The target is a bacterial DUF2188 family protein, or possibly one domain of it.

Target sequence: MANSNNYWTHQRPDGTWATKREGGTNASSVSPTQAEEWERNKELARESGGEAFLTNREHKIRERNTYGNDPRKTKG

Starting nanobody, numbered sequentially along the chain: QVQLVESGGGVVQPGRSLRLSCAASGSTANIASMGWYRQAPGKQRELVASILIVVDETNYADSVKGRFTISRDNSKNTMYLQMNSLKPEDTAVYYCYAVDYLAGGYSPNKKYEYWGQGTQVTVSS

Computed backbone of the complex, before any changes:
């Protein structure tokens, strides 16, 4: 299965910030600032159980959060 | 390890075109992004163009928008920079780079960035 739970945040040419799921075609989220969009990326990656990546304008990785073994499921 | 080899540099007259190539070899399956920097004599190294491969997004420096195009050939692990309408101000050594995301690309040592040797582009009458 080739689906990825990873999300990548990058800056758009207009200065806004967007997050896309790895292998996806459309932005999952767009925000005016890096800080706002990074928080939204982390929410998406937490829900998917994958990783959140933040890149700069050079597409180099600046931050990375991993959620793959997160036991935050509700109490049963 | 990833090895990057640039080619296609040379001397051309203003207004002409060049196409740079960056061939990637070795452990290339997890490259997240690739791009081009350049450094002119007496100037700081600057971003020219980059592609975030994992989500297919490109970025360009303002000075080259509309004239340069970054692209990839997935079948050959090769990135290209098509440089049209060249100006004397584009004269520089052009460097290819790549970022590997499975090796922990957020490391303080940045050992997961790979660089080519550089190729000279000279735009002169």
């Amino acid at each position: 299965m080739a689906n990825s739970n990873n999300y990548w945040t990058h800056q758009r040419p207009d200065g806004t910030w967007a997050t896309k799921r790895e292998g996806g075609t459309n932005a999952s989220s767009v925000s005016p600032t890096q800080a706002e969009e990074w928080e939204r990326n982390k929410e998406l990656a937490r829900e998917s159980g994958g990783e959140a990546f933040l890149t700069n304008r050079e597409h180099k990785i600046r931050e990375r959060n991993t959620y793959g073994n997160d036991p935050r499921k509700t109490k049963g | 390890q990833v090895q990057l080899v640039e080619s296609g540099g040379g001397v051309v007259q203003p207004g002409r075109s060049l196409r740079l190539s960056c061939a990637a070899s070795g452990s290339t399956a997890n490259i997240a992004s690739m791009g081009w920097y350049r450094q002119a004599p007496g100037k700081q190294r600057e971003l020219v163009a980059s592609i975030l491969i994992v989500v297919d997004e490109t970025n360009y420096a303002d000075s080259v928008k509309g004239r340069f195009t970054i692209s990839r050939d997935n079948s050959k692990n090769t990135m290209y920079l098509q440089m049209n309408s060249l100006k004397p101000e584009d004269t520089a050594v052009y460097y290819c780079y790549a970022v590997d995301y499975l090796a922990g690309g957020y490391s303080p040592n940045k050992k997961y960035e790979y660089w080519g040797q550089g190729t000279q582009v000279t735009v002169s009458s």

All structures and binding effects described here came from computation rather than measurement.

The first step, V55E in CDR2, was predicted to be severely damaging. The binder's Val55 had rested against the target's Trp8 and Lys20, with a backbone hydrogen bond to the lysine. With glutamate there, no reliable binding pose emerged. Although an acid might have paired with Lys20, a nonpolar surface beside Trp8 probably mattered more.

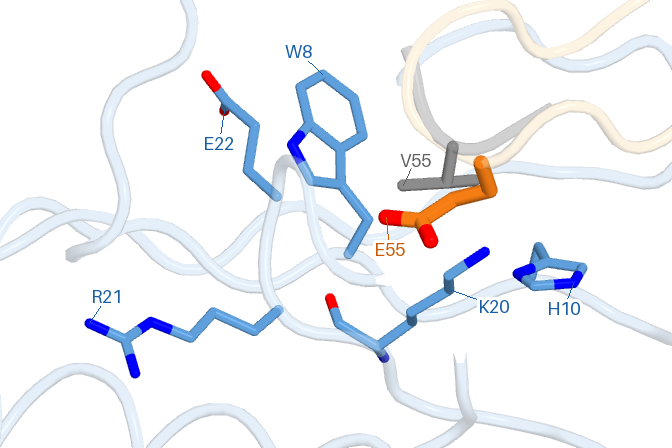
V55E near target Trp8, His10 and Lys20, with the old side chain in gray, the new one in orange and target residues in blue. Here and below, any dashes link polar atoms that lie close in one sampled model; a bond that most other predictions lack is treated as absent in the text.

Computed binding went down sharply with I51V, L52F and G104L. The binder's Leu52 had nestled among the target's Trp8, His10, Thr55 and His59, whereas Ile51 and Gly104 made little or no steady contact. The variant could not be placed with confidence. Crowding by the larger phenylalanine was a plausible cause, though the substitutions were not tested separately.

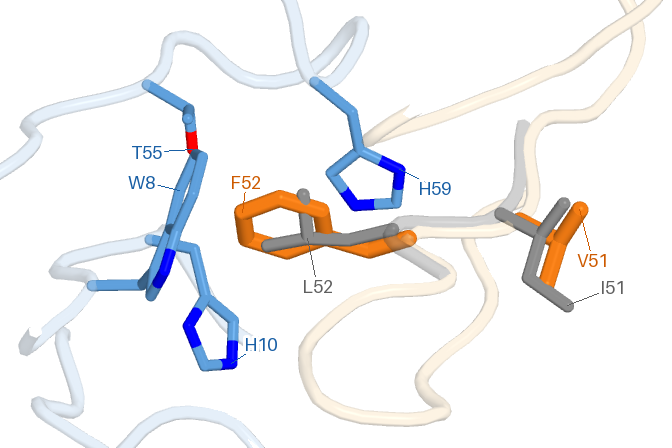
L52F and I51V with target Trp8, His10, Thr55 and His59.

V99Q, in CDR3, was predicted to be advantageous and entered the working design. Like valine, glutamine lay against the target's Lys60 and Ile61, but its amide added a hydrogen bond to the Ile61 backbone. That bond apparently outweighed losses nearby, where the binder's Tyr37 let go of Lys60 and Tyr97 lost its bond to the target's Glu58 backbone.

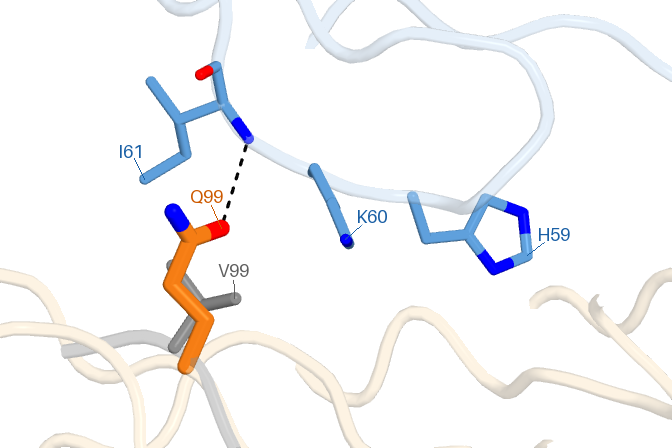
V99Q beside target His59, Lys60 and Ile61.

Pairing S50A with L52D in CDR2 sent computed binding far down. The binder's Ser50 had hydrogen-bonded to the target's His59, which alanine's side chain cannot do, and aspartate put a charge where Leu52 had sat among aromatic rings. Either change could have explained why no dependable pose was found.

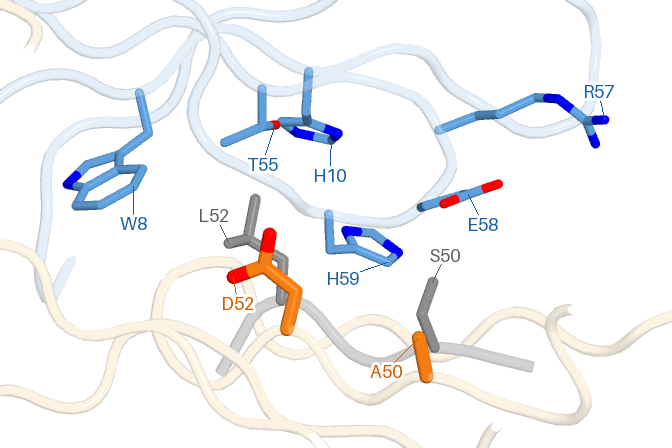
L52D and S50A with target Trp8, His10, Thr55 and His59.

With E57N and Y101R, computed binding went up, and both were carried forward. In CDR2, Asn57 gave up glutamate's salt bridge to the target's Lys20 but hydrogen-bonded to His10, His59 and the Gln11 backbone. In CDR3, Arg101 stayed against the target's Trp8, lost tyrosine's contact with Phe53 and replaced a hydrogen bond to Glu22 with a salt bridge. Arginine's long stem and charged tip seemed suited to a ring with an acid beside it, although the credit belonged to the pair.

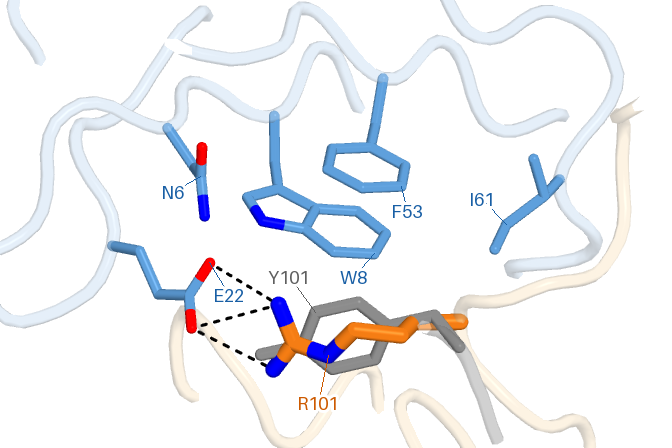
Y101R with target Trp8, Glu22 and Phe53.

The next step combined I51F, D100S and R101Q and was predicted to be damaging. Binder positions 51 and 100 only grazed the target, before and after. Gln101 lay against the target's Trp8 and Phe53 but lacked the salt bridge to Glu22 and the backbone bond to Arg64, losses that may have driven the decline.

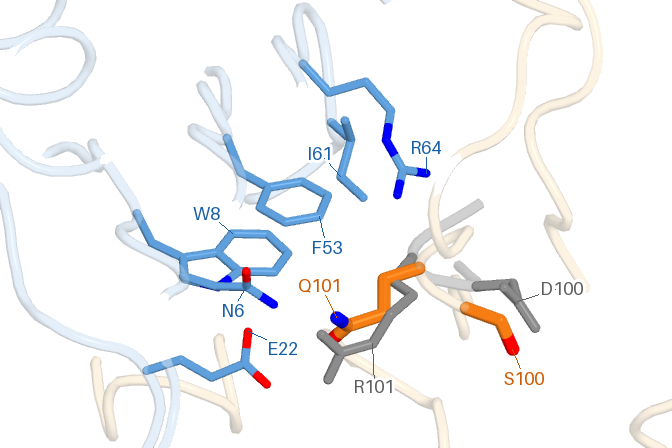
R101Q and D100S with target Trp8, Glu22, Phe53, Ile61 and Arg64.

L102Y was predicted to be tolerated, with no clear gain, and was not kept. The binder's Leu102 had bonded to the target's Arg64 through its backbone, whereas tyrosine merely brushed that residue. The neighboring Ala103 also left the target's Ile61, suggesting that these contacts were dispensable.

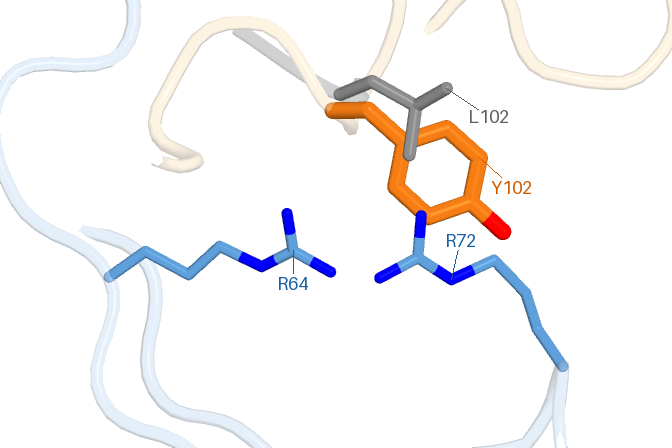
L102Y near target Arg64 and Arg72.

Together, L52R, V54L and L102F were predicted to be highly damaging. No credible pose remained to show the new contacts. Arginine brought length and charge into the binder's Leu52 site, while leucine enlarged Val54, which had rested on the target's Trp8 and Glu22. Since an aromatic residue at binder position 102 had just been tolerated, the CDR2 substitutions were the likelier culprits.

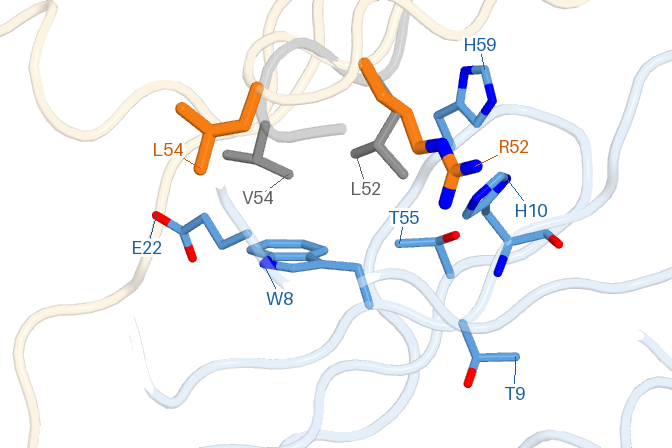
L52R and V54L, overlaid on the earlier design's pose, with target Trp8, His10, Glu22 and His59.

N30G, N57E and Y97D raised computed binding, and all joined the working design. Binder position 30, in CDR1, made no steady contact in either form. The restored Glu57 traded asparagine's hydrogen bonds for its original salt bridge to the target's Lys20. Asp97 replaced tyrosine's packing against the target's Lys60 with a salt bridge, and the binder's Glu113 paired with that lysine again. Matching acids to lysines probably helped, though no substitution was isolated.

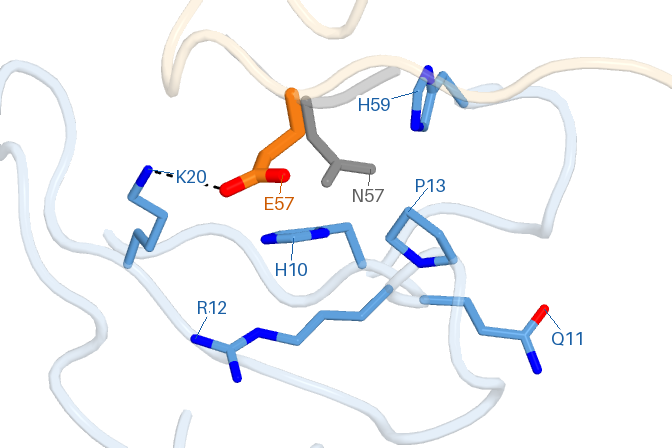
N57E with target His10, Gln11, Lys20 and His59.

Computed binding held roughly level with V55I and R101K, so neither was adopted. The binder's Ile55 kept valine's contacts and also reached the target's His10, while Leu52 lost touch with that histidine. Lys101 preserved the packing on the target's Trp8 and Phe53 and the salt bridge to Glu22, though not the backbone bond to Arg64. Retaining the chemical character of each position seemed to suffice.

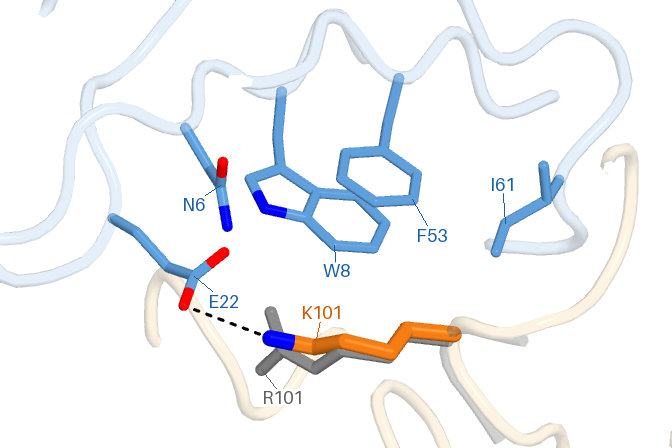
R101K with target Trp8, Glu22 and Phe53.

A large fall in computed binding followed L52S and R101S. The binder's Ser52 touched only the target's His59, giving up Trp8, His10 and Thr55. Ser101 still met Trp8 but no longer reached Phe53 or Glu22. Both serines were probably too short to cover the surfaces their predecessors had occupied.

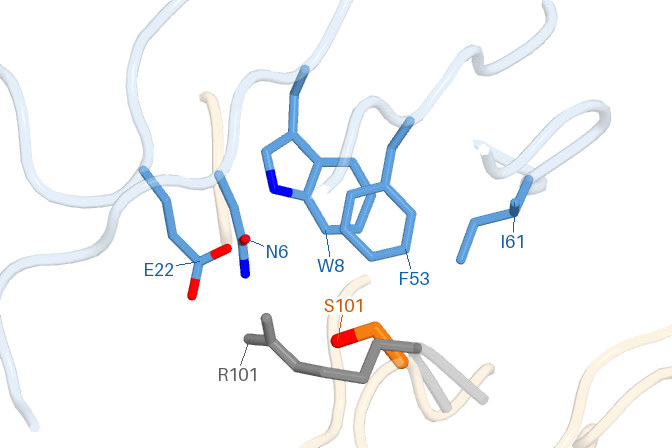
R101S with target Trp8, Glu22 and Phe53.

Q99E with D100M was predicted to be damaging. The binder's Glu99 retained glutamine's contacts with the target's Lys60 and Ile61, including the backbone hydrogen bond, and Met100 skimmed Ile61 much as aspartate had. The contacts therefore did not explain the result.

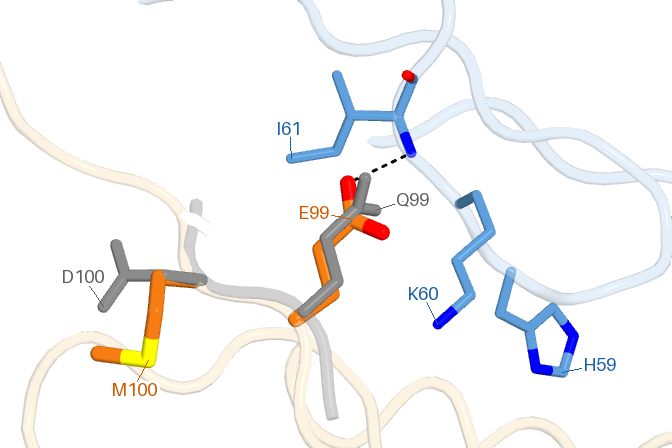
Q99E and D100M beside target His59, Lys60 and Ile61.

When L52T and L102E were made, computed binding went down steeply. The binder's Thr52 still touched the target's Trp8 and hydrogen-bonded to His59, but lost His10 and Thr55. Glu102 exchanged a backbone bond to the target's Arg64 for a salt bridge, while Arg101 slipped off Trp8. The new charge pair apparently could not make up for the poorer packing.

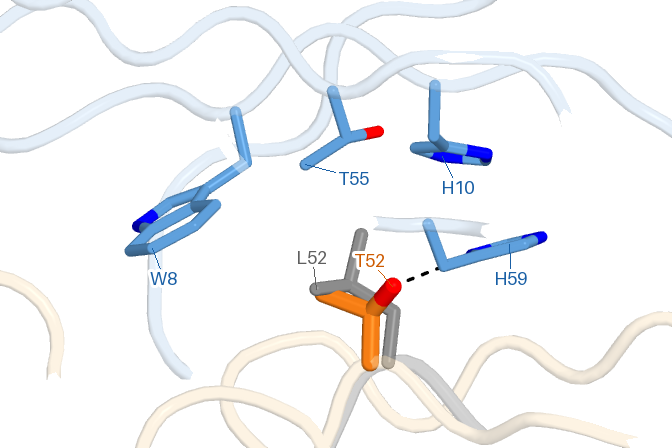
L52T with target Trp8, His10, Thr55 and His59.

G105V left computed binding essentially unchanged and was set aside. The binder's Gly105 had only just reached the target's Arg64, and valine made no lasting contact. This part of CDR3 appeared to lie at the margin of the interface.

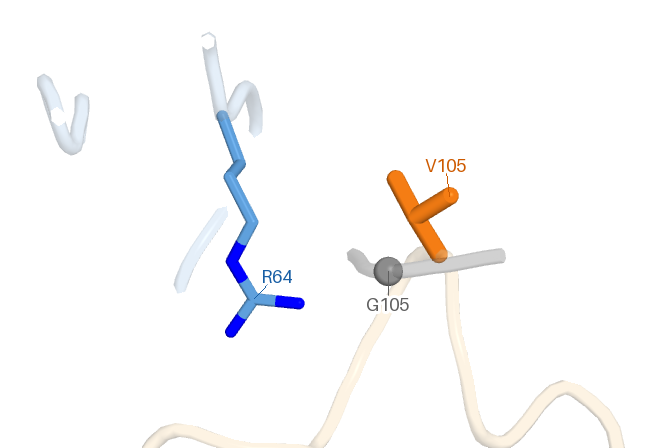
G105V near target Arg64.

The combination of L52Q, V55I and R101Y was predicted to be strongly damaging. The binder's Gln52 kept contact with the target's Trp8 and His59 but lost His10, Thr55 and the backbone bond to His59. Ile55 again added contact with His10, and Tyr101 lay against the target's Trp8, Phe53 and Ile61 without a salt bridge to Glu22. Ile55 and Tyr101 had each appeared in designs that fared much better, which cast most suspicion on the loss of Leu52.

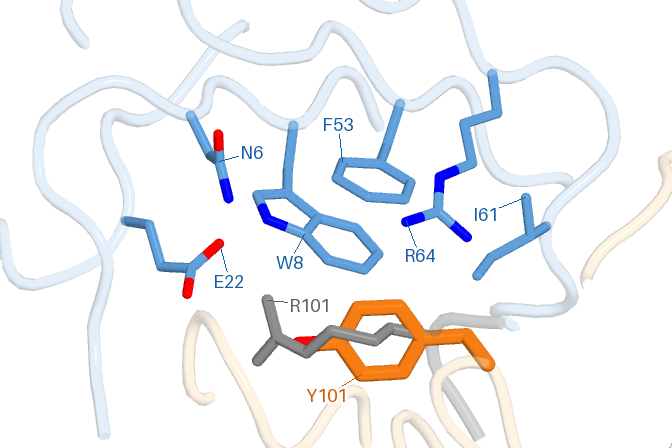
R101Y with target Trp8, Glu22, Phe53, Ile61 and Arg64.

S50R and Y106F brought computed binding down. Where the binder's Ser50 had hydrogen-bonded to the target's His59, arginine spread across Glu58, His59 and Lys60, bonding to the His59 backbone but setting its positive charge near the lysine. The binder's Tyr37 stopped packing against Glu58, and Leu52 lost its backbone bond to His59. Phe106 gave up only a faint touch on the target's Gly76, so repulsion and crowding at position 50 were the more probable causes.

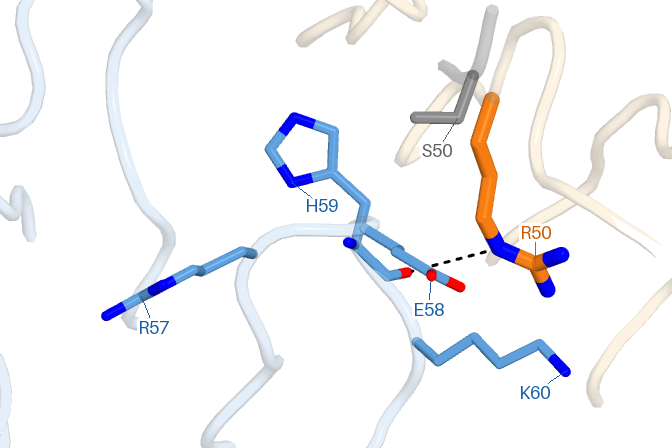
S50R with target Arg57, Glu58, His59 and Lys60.

The best design overall carried N30G, Y97D, V99Q and Y101R, with Glu57 restored. Its computed binding was far better than that of the starting nanobody, and its interface was predicted with confidence.

Final sequence: QVQLVESGGGVVQPGRSLRLSCAASGSTAGIASMGWYRQAPGKQRELVASILIVVDETNYADSVKGRFTISRDNSKNTMYLQMNSLKPEDTAVYYCDAQDRLAGGYSPNKKYEYWGQGTQVTVSS

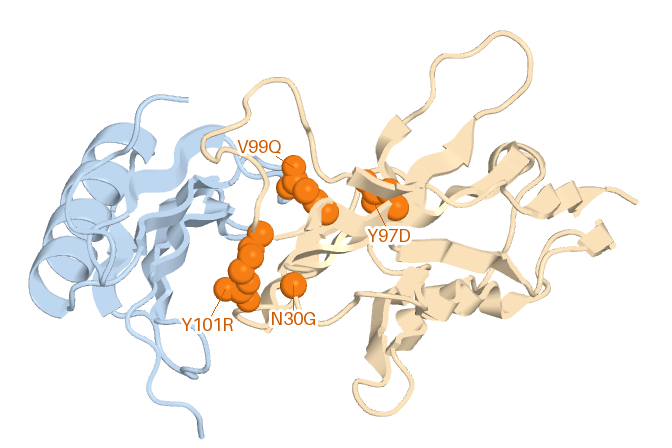
The whole final complex, with the target in pale blue, the binder in pale orange and side chains that differ from the start as orange spheres.

Against this target, the predictions favored nonpolar CDR2 side chains of moderate size on the surface around Trp8 and His10. Leucine at binder position 52 seemed especially important: larger, smaller, polar and charged replacements all accompanied steep predicted losses, though always alongside other substitutions. Valine at position 54 lay on the same surface, and position 55 accepted valine or isoleucine but not glutamate.

Around that core, the predictions favored well-placed polar partners. These were a small serine at binder position 50 for the target's His59, glutamate at 57 for Lys20, acids at 97 and 113 for Lys60, and a long, positive arginine or lysine at 101 to lie along Trp8 and reach Glu22. Glutamine at 99, bonding to the target's Ile61 backbone, was the only predicted gain traced to a single substitution.

The predictions argued against replacing the binder's Leu52, putting a charge at 55, removing the charge at 101 or bringing a bulky positive residue close to the target's Lys60. Single substitutions at the peripheral binder positions 102 and 105 made little computed difference.